# Mutating a nanobody against the sigma factor SigJ

The surface this nanobody covered was mostly helical, with acidic and polar side chains lying beside a hydrophobic patch. It belonged to SigJ, an ECF RNA polymerase sigma factor from Streptomyces. All structures and binding effects described here were computed, and none was measured.

Target sequence: MSKVEEFEELRPLLFSIAYRILGSVGEAEDAVQETWLRFDTSATRPVSAKGFLSATVTRIAIDVLRSARVRREKYVGPCCPSRS

Starting nanobody: QVQLVESGGGLVQAGGSLRLSCAASGYISSIFAMGWYRQAPGKERELVAGIVTKNGNAYYADSVKGRFTISRDNAKNTVYLQMNSLKPEDTAVYYCAAKVRRGLLFSYWGQGTQVTVSS

Predicted complex (target, then binder):
Amino acid sequence: MSKVEEFEELRPLLFSIAYRILGSVGEAEDAVQETWLRFDTSATRPVSAKGFLSATVTRIAIDVLRSARVRREKYVGPCCPSRS
Amino acid sequence: QVQLVESGGGLVQAGGSLRLSCAASGYISSIFAMGWYRQAPGKERELVAGIVTKNGNAYYADSVKGRFTISRDNAKNTVYLQMNSLKPEDTAVYYCAAKVRRGLLFSYWGQGTQVTVSS
Repeated sequence: MSKVEEFEELRPLLFSIAYRILGSVGEAEDAVQETWLRFDTSATRPVSAKGFLSATVTRIAIDVLRSARVRREKYVGPCCPSRS
Repeated sequence: QVQLVESGGGLVQAGGSLRLSCAASGYISSIFAMGWYRQAPGKERELVAGIVTKNGNAYYADSVKGRFTISRDNAKNTVYLQMNSLKPEDTAVYYCAAKVRRGLLFSYWGQGTQVTVSS
């Protein structure tokens, strides 16, 4: 089974994982696309493509989520009102 | 529609360096990622490096890690491939390619630029 065929079979699962984390169709699609780019460039063959791709898309989605939260917290500032 | 134009290929001695450039024009807002493929005679095309345009995350084939660097100049919509410590086995036609949002495969391709590494 080719890398492309393997990825296509798993694509709905990967989207579901990313969407559950991000809540956005566009962001979930982007995370899945970046997951493919990493898989496509890798010469290493994982023991389980499902396991590798699921972990990869999860990590990418969490990074996106954390980046969005950091941007919001930047405008609130480092010192909360309750501490001052 | 996207147009891709490569430059920077040529003949270089083993151990040398080259820098490839790929300028994108047209409907560039549709591009999700850009990459470099190479194809040696009688071999399949190989994706050697890719970069996500929005976040700059870059990925490399194992055969070029530590020697090649992909980068992007946001202002010029240009992607570069810095190739250091070149080996004769790096000899190939190098193609710039672009992947649009939601596309699985790269759908836009440059004309290719020949890189020849002599010993």

Numbering is sequential along each chain and follows no antibody scheme. Every mutation was made in the nanobody, on the best design so far, called the template.

In the starting model, the nanobody's first binding loop, CDR1, laid F32 across target D30, Q33 and E34. In CDR2, N55, N57 and Y59 hydrogen-bonded to target E34. CDR3 offered its backbone to target Q33 and set L104 against target F7, E8 and W36.

## Y59L

Y59L, in CDR2, had a negative predicted effect, so the starting design remained the template. Leucine still rested against target L37, R38 and T41, but lost the tyrosine's packing and hydrogen bond with E34, probably because it is shorter and has no hydroxyl. Elsewhere, binder L47 left target D40, and binder V100 and G103 lost their backbone bonds to target Q33, although binder K99 gained a hydrogen bond there.

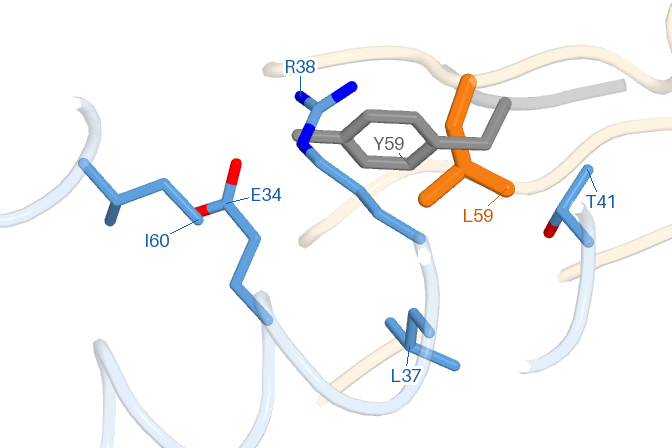
Y59L beside target E34, L37, R38 and T41, with the old side chain gray, the new one orange and target residues blue. Throughout, dashed lines are the polar contacts of just the one model drawn; the text counts only contacts that most of the models share.

## I51N, Y59S and L104F

Together, I51N, Y59S and L104F had a strongly negative predicted effect. Binder I51 had only grazed target L37, whereas Y59 and L104 had been well engaged. Serine removed an aromatic surface and phenylalanine added bulk, but the variant could not be placed reliably on the target, and no single mutation could be blamed.

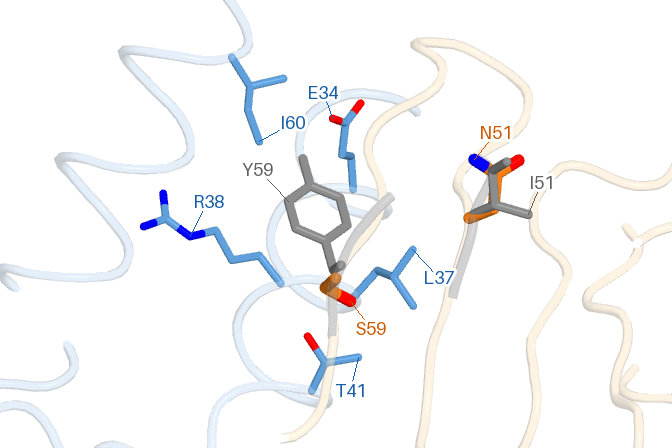
Y59S and I51N laid onto the earlier design's pose, near target E34, L37, R38 and T41.

## Y59D, R101F and L104F

The predicted effect of Y59D, R101F and L104F was strongly negative, and no dependable complex emerged. Aspartate would bring negative charge near target E34, while phenylalanine at CDR3 position 101 could not keep the arginine's salt bridge to target D30. Either change, or the larger side chain at 104, may have contributed.

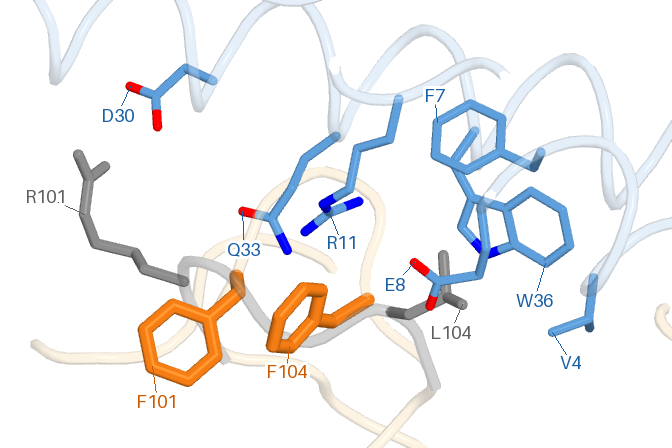
L104F and R101F superimposed on the earlier pose, with target F7, E8, D30, Q33 and W36.

## V52N

On its own, V52N in CDR2 produced a large negative predicted effect. Valine had packed against target E34, and with asparagine the binding geometry became uncertain. The two residues are similar in size, which suggests that valine's nonpolar surface or branched shape mattered, even next to a charged residue.

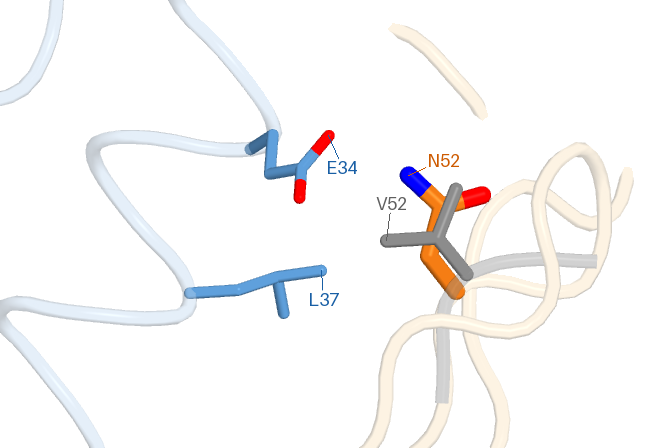
V52N near target E34 and L37.

## F32W

F32W was about neutral in the prediction and was not kept. Tryptophan preserved the CDR1 packing against target Q33 and E34, though not D30. The site apparently had room for a larger aromatic ring but gained nothing from it.

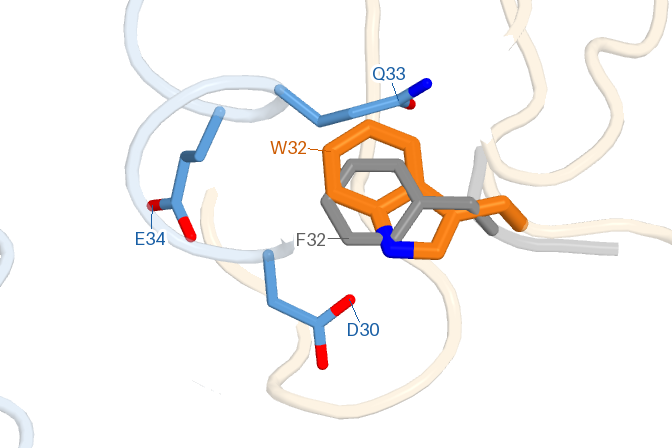
F32W with target D30, Q33 and E34.

## V52F, R101N and R102E

For V52F, R101N and R102E, the predicted effect was strongly negative, with no trustworthy placement. The CDR3 arginines had formed salt bridges, R101 with target D30 and R102 with target E29. Removing both positive charges and adding an acid plausibly suited this acidic stretch poorly, and phenylalanine at 52 may have crowded target E34.

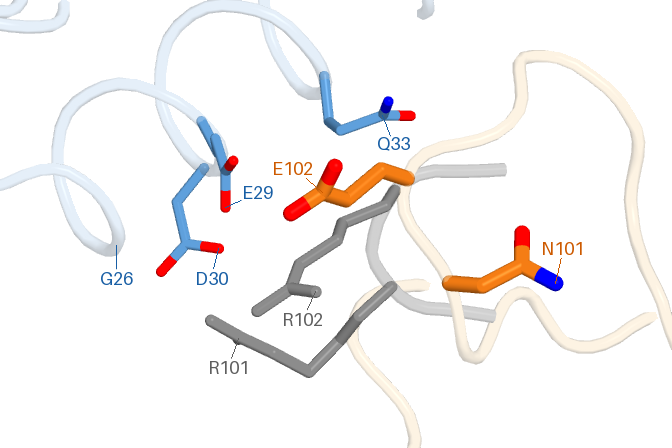
R102E and R101N near target E29, D30 and Q33.

## V52F, Y59E and L104M

Combining V52F, Y59E and L104M gave a large negative predicted effect and left the complex unresolved. Binder V52 and Y59 had both touched target E34, so added bulk and a like charge were possible liabilities. Methionine also replaced the branched leucine beside target W36, but its share could not be separated.

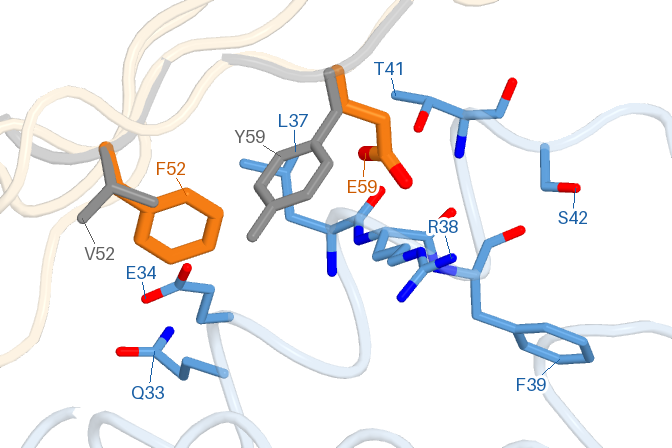
Y59E and V52F overlaid on the earlier pose, with target E34, L37, R38 and T41.

## M34V

M34V, in CDR1, had a positive predicted effect, and this variant became the template. Neither methionine nor valine made lasting contact with the target, although binder K99 now packed against target Q33. This position usually points into a nanobody's core, so valine may have adjusted how the loops sat. The contacts alone did not establish a cause.

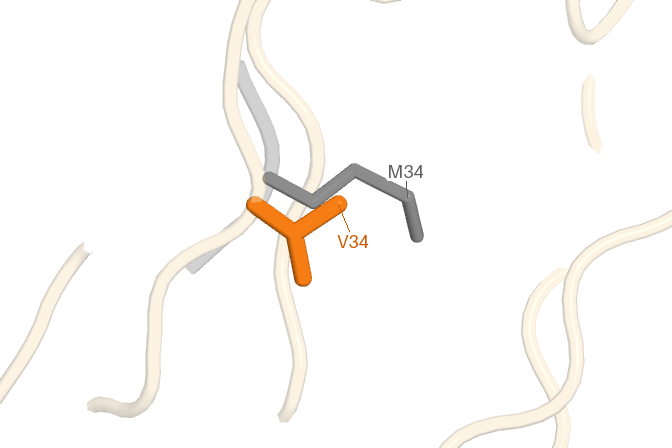
M34V, with no target residue close enough to draw.

## F32L

The predicted effect of F32L was strongly negative. Leucine failed to maintain the ring's contacts with target D30, Q33 and E34. Binder V100 also lost its backbone bond to target Q33, and binder R101 its salt bridge to target D30. New contacts, including a salt bridge from binder K54 to target D30, evidently did not compensate. Hydrophobicity alone seemed insufficient at position 32.

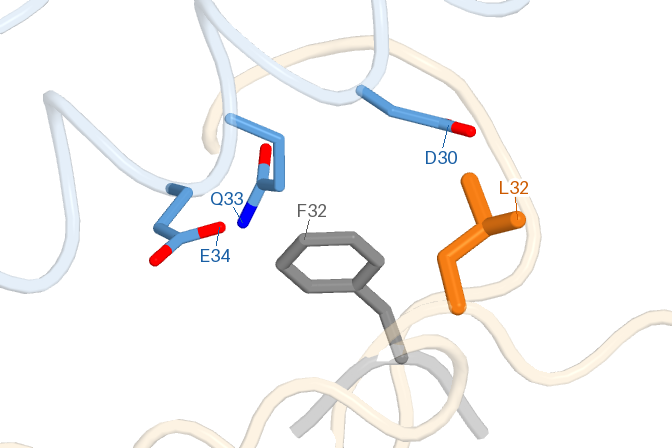
F32L beside target D30, Q33 and E34.

## F32T

F32T also had a large negative predicted effect. The small threonine lost the phenylalanine's packing, and binder V100, R102 and G103 lost their backbone bonds to target Q33. Taken with the tryptophan and leucine variants, this suggested that a broad aromatic ring both covered the helix and helped support CDR3.

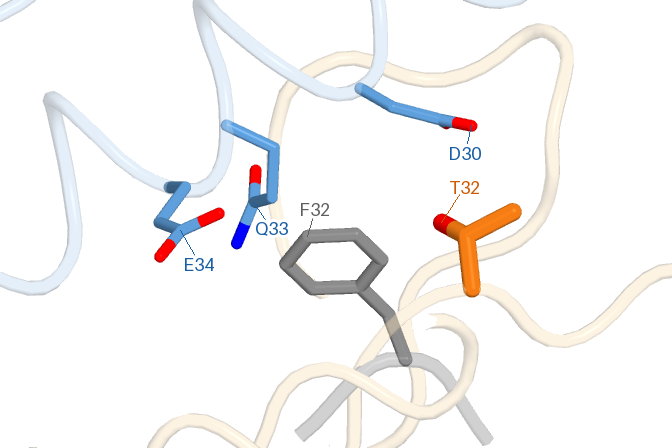
F32T beside target D30, Q33 and E34.

## G103P

G103P, in CDR3, left predicted binding essentially unchanged, and the template stayed. Proline has no backbone NH and restricts loop shape, and the bonds from binder positions 102 and 103 to target Q33 disappeared. Packing shifted too: binder K99 moved from target Q33 to L37, and binder Y59 left target T41, while binder L104 reached target R11 and binder L105 reached target W36. Gains and losses may have roughly cancelled.

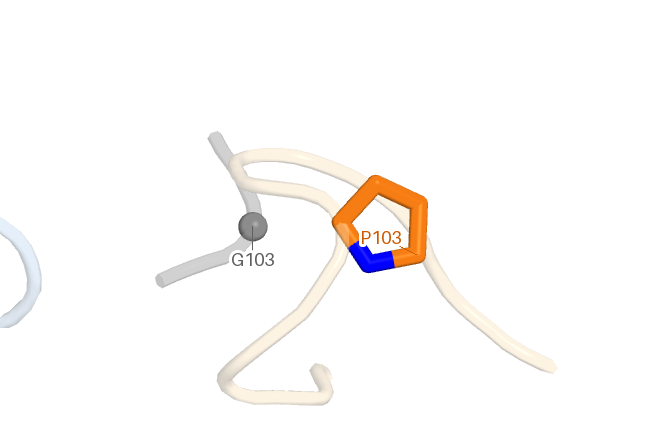
G103P with the old binder laid onto the new pose and no target residue near enough to draw.

## F32D, V52L and L104I

A strongly negative predicted effect followed from F32D, V52L and L104I, and the model settled on no reliable arrangement. Aspartate replaced the ring beside target D30 and E34 with a like charge, a plausible cause. The other mutations looked conservative, but they reshaped side chains that had touched the target and could also have contributed.

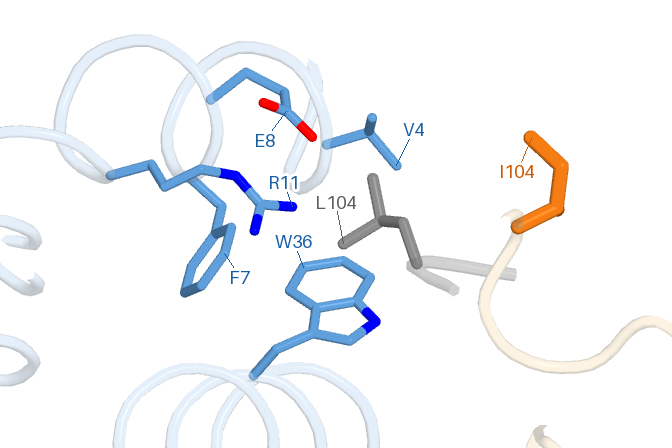
L104I placed on the earlier pose, among target F7, E8, R11 and W36.

## F32L, G50R and I51L

With F32L, G50R and I51L, the predicted effect was strongly negative and the binding mode unclear. In CDR2, G50 had lightly brushed target L37 and T41, and I51 only L37. Arginine may have been too large there, but F32L had been costly alone, so this variant said little about its companions.

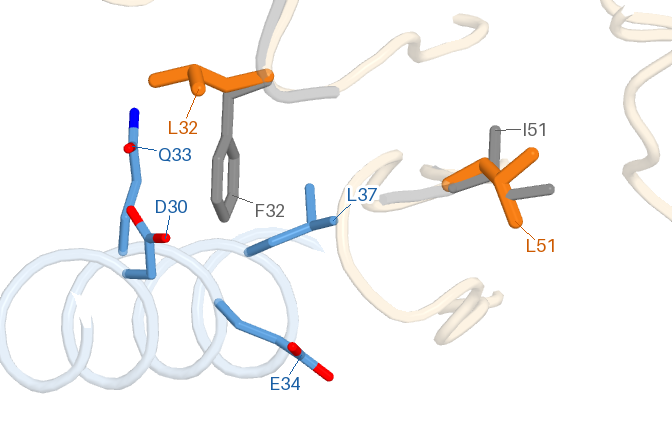
F32L and I51L laid onto the earlier pose, with target D30, Q33, E34 and L37.

## F32I, R101Y and F106Y

F32I, R101Y and F106Y had a large negative predicted effect, with no credible docked structure. The variant gave up both the aromatic ring at 32 and the positive charge paired with target D30, either of which could have mattered. Binder F106, in CDR3, had only skimmed target L37 and D40 in the template.

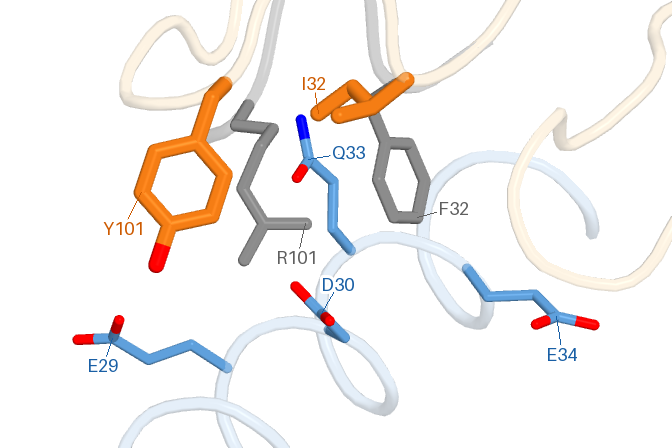
F32I and R101Y superimposed on the earlier pose, near target E29, D30, Q33 and E34.

## V100E

The predicted effect of V100E in CDR3 was positive, and it joined M34V in the template. Valine's backbone had hydrogen-bonded to target Q33, whereas glutamate made no persistent contact, and binder K99 also lost its packing on that glutamine. These contacts did not explain the improvement.

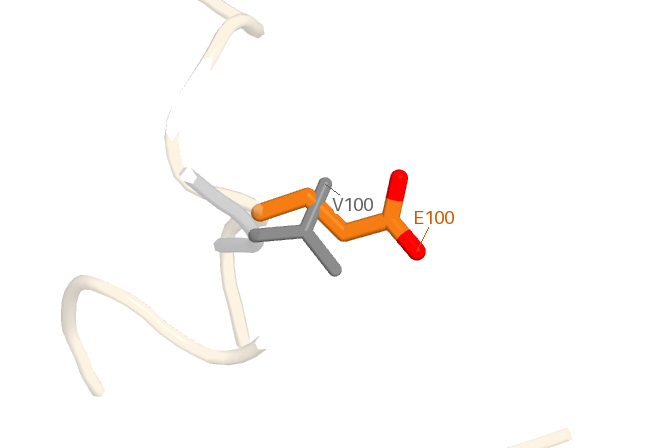
V100E, with no target residue within drawing range.

## R101K, R102G and G103E

R101K, R102G and G103E together had a positive predicted effect and were carried forward. Lysine kept the salt bridge to target D30, although position 101 lost its backbone bond to target Q33. Binder R102 had by then been only marginally touching target R11 and Q33, and the glycine replacing it made a backbone bond to Q33. Binder E103 retained the backbone bond to that residue, and binder E100 gained one. Glycine's flexibility may have helped the loop settle, but none of these mutations was tested alone.

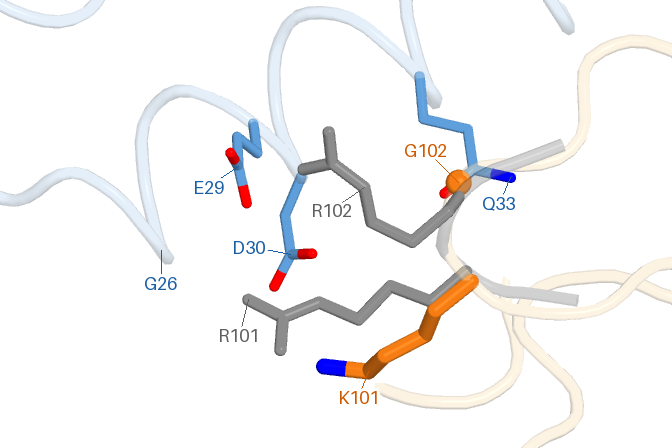
R101K and R102G near target E29, D30 and Q33.

## The final design

The best design carried M34V, V100E, R101K, R102G and G103E. Their combined predicted effect relative to the start was strongly positive, and the interface was modelled with confidence.

Final sequence: QVQLVESGGGLVQAGGSLRLSCAASGYISSIFAVGWYRQAPGKERELVAGIVTKNGNAYYADSVKGRFTISRDNAKNTVYLQMNSLKPEDTAVYYCAAKEKGELLFSYWGQGTQVTVSS

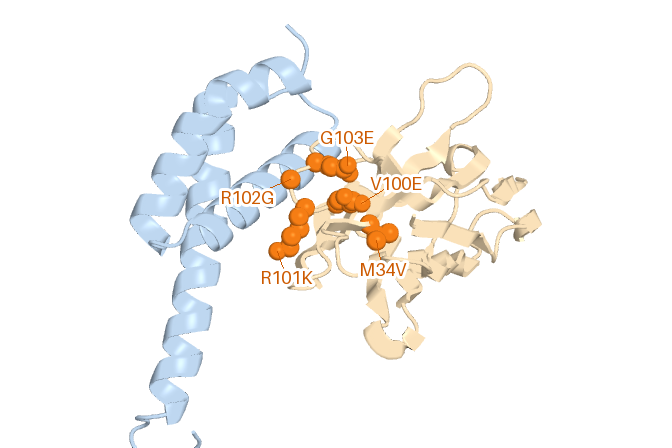
The whole final complex, with the target pale blue, the binder pale orange and side chains that differ from the start as orange spheres.

## What SigJ wants from a binder

The predictions favored an aromatic ring at binder position 32, lying over target Q33 and E34. Around target E34, they favored a compact nonpolar valine at 52 and a tyrosine at 59 that could both hydrogen-bond and pack, supported by binder N55 and N57. Binder L104 covered target F7, E8 and W36, although its replacements were only tested in combinations.

In CDR3, the favored designs kept arginine or lysine at 101 opposite target D30, which binder K54 also reached in the final model. They bonded to target Q33 through the loop backbone, where side chains had more freedom and glutamate was accepted at 100 and 103. Away from the contact surface, valine was preferred to methionine at binder position 34.

The predictions argued against a nonaromatic residue at 32, asparagine at 52 and leucine at 59. Less directly, through combined mutations, they disfavored acids at 32 or 59, extra bulk at 52 and loss of the positive charge at 101.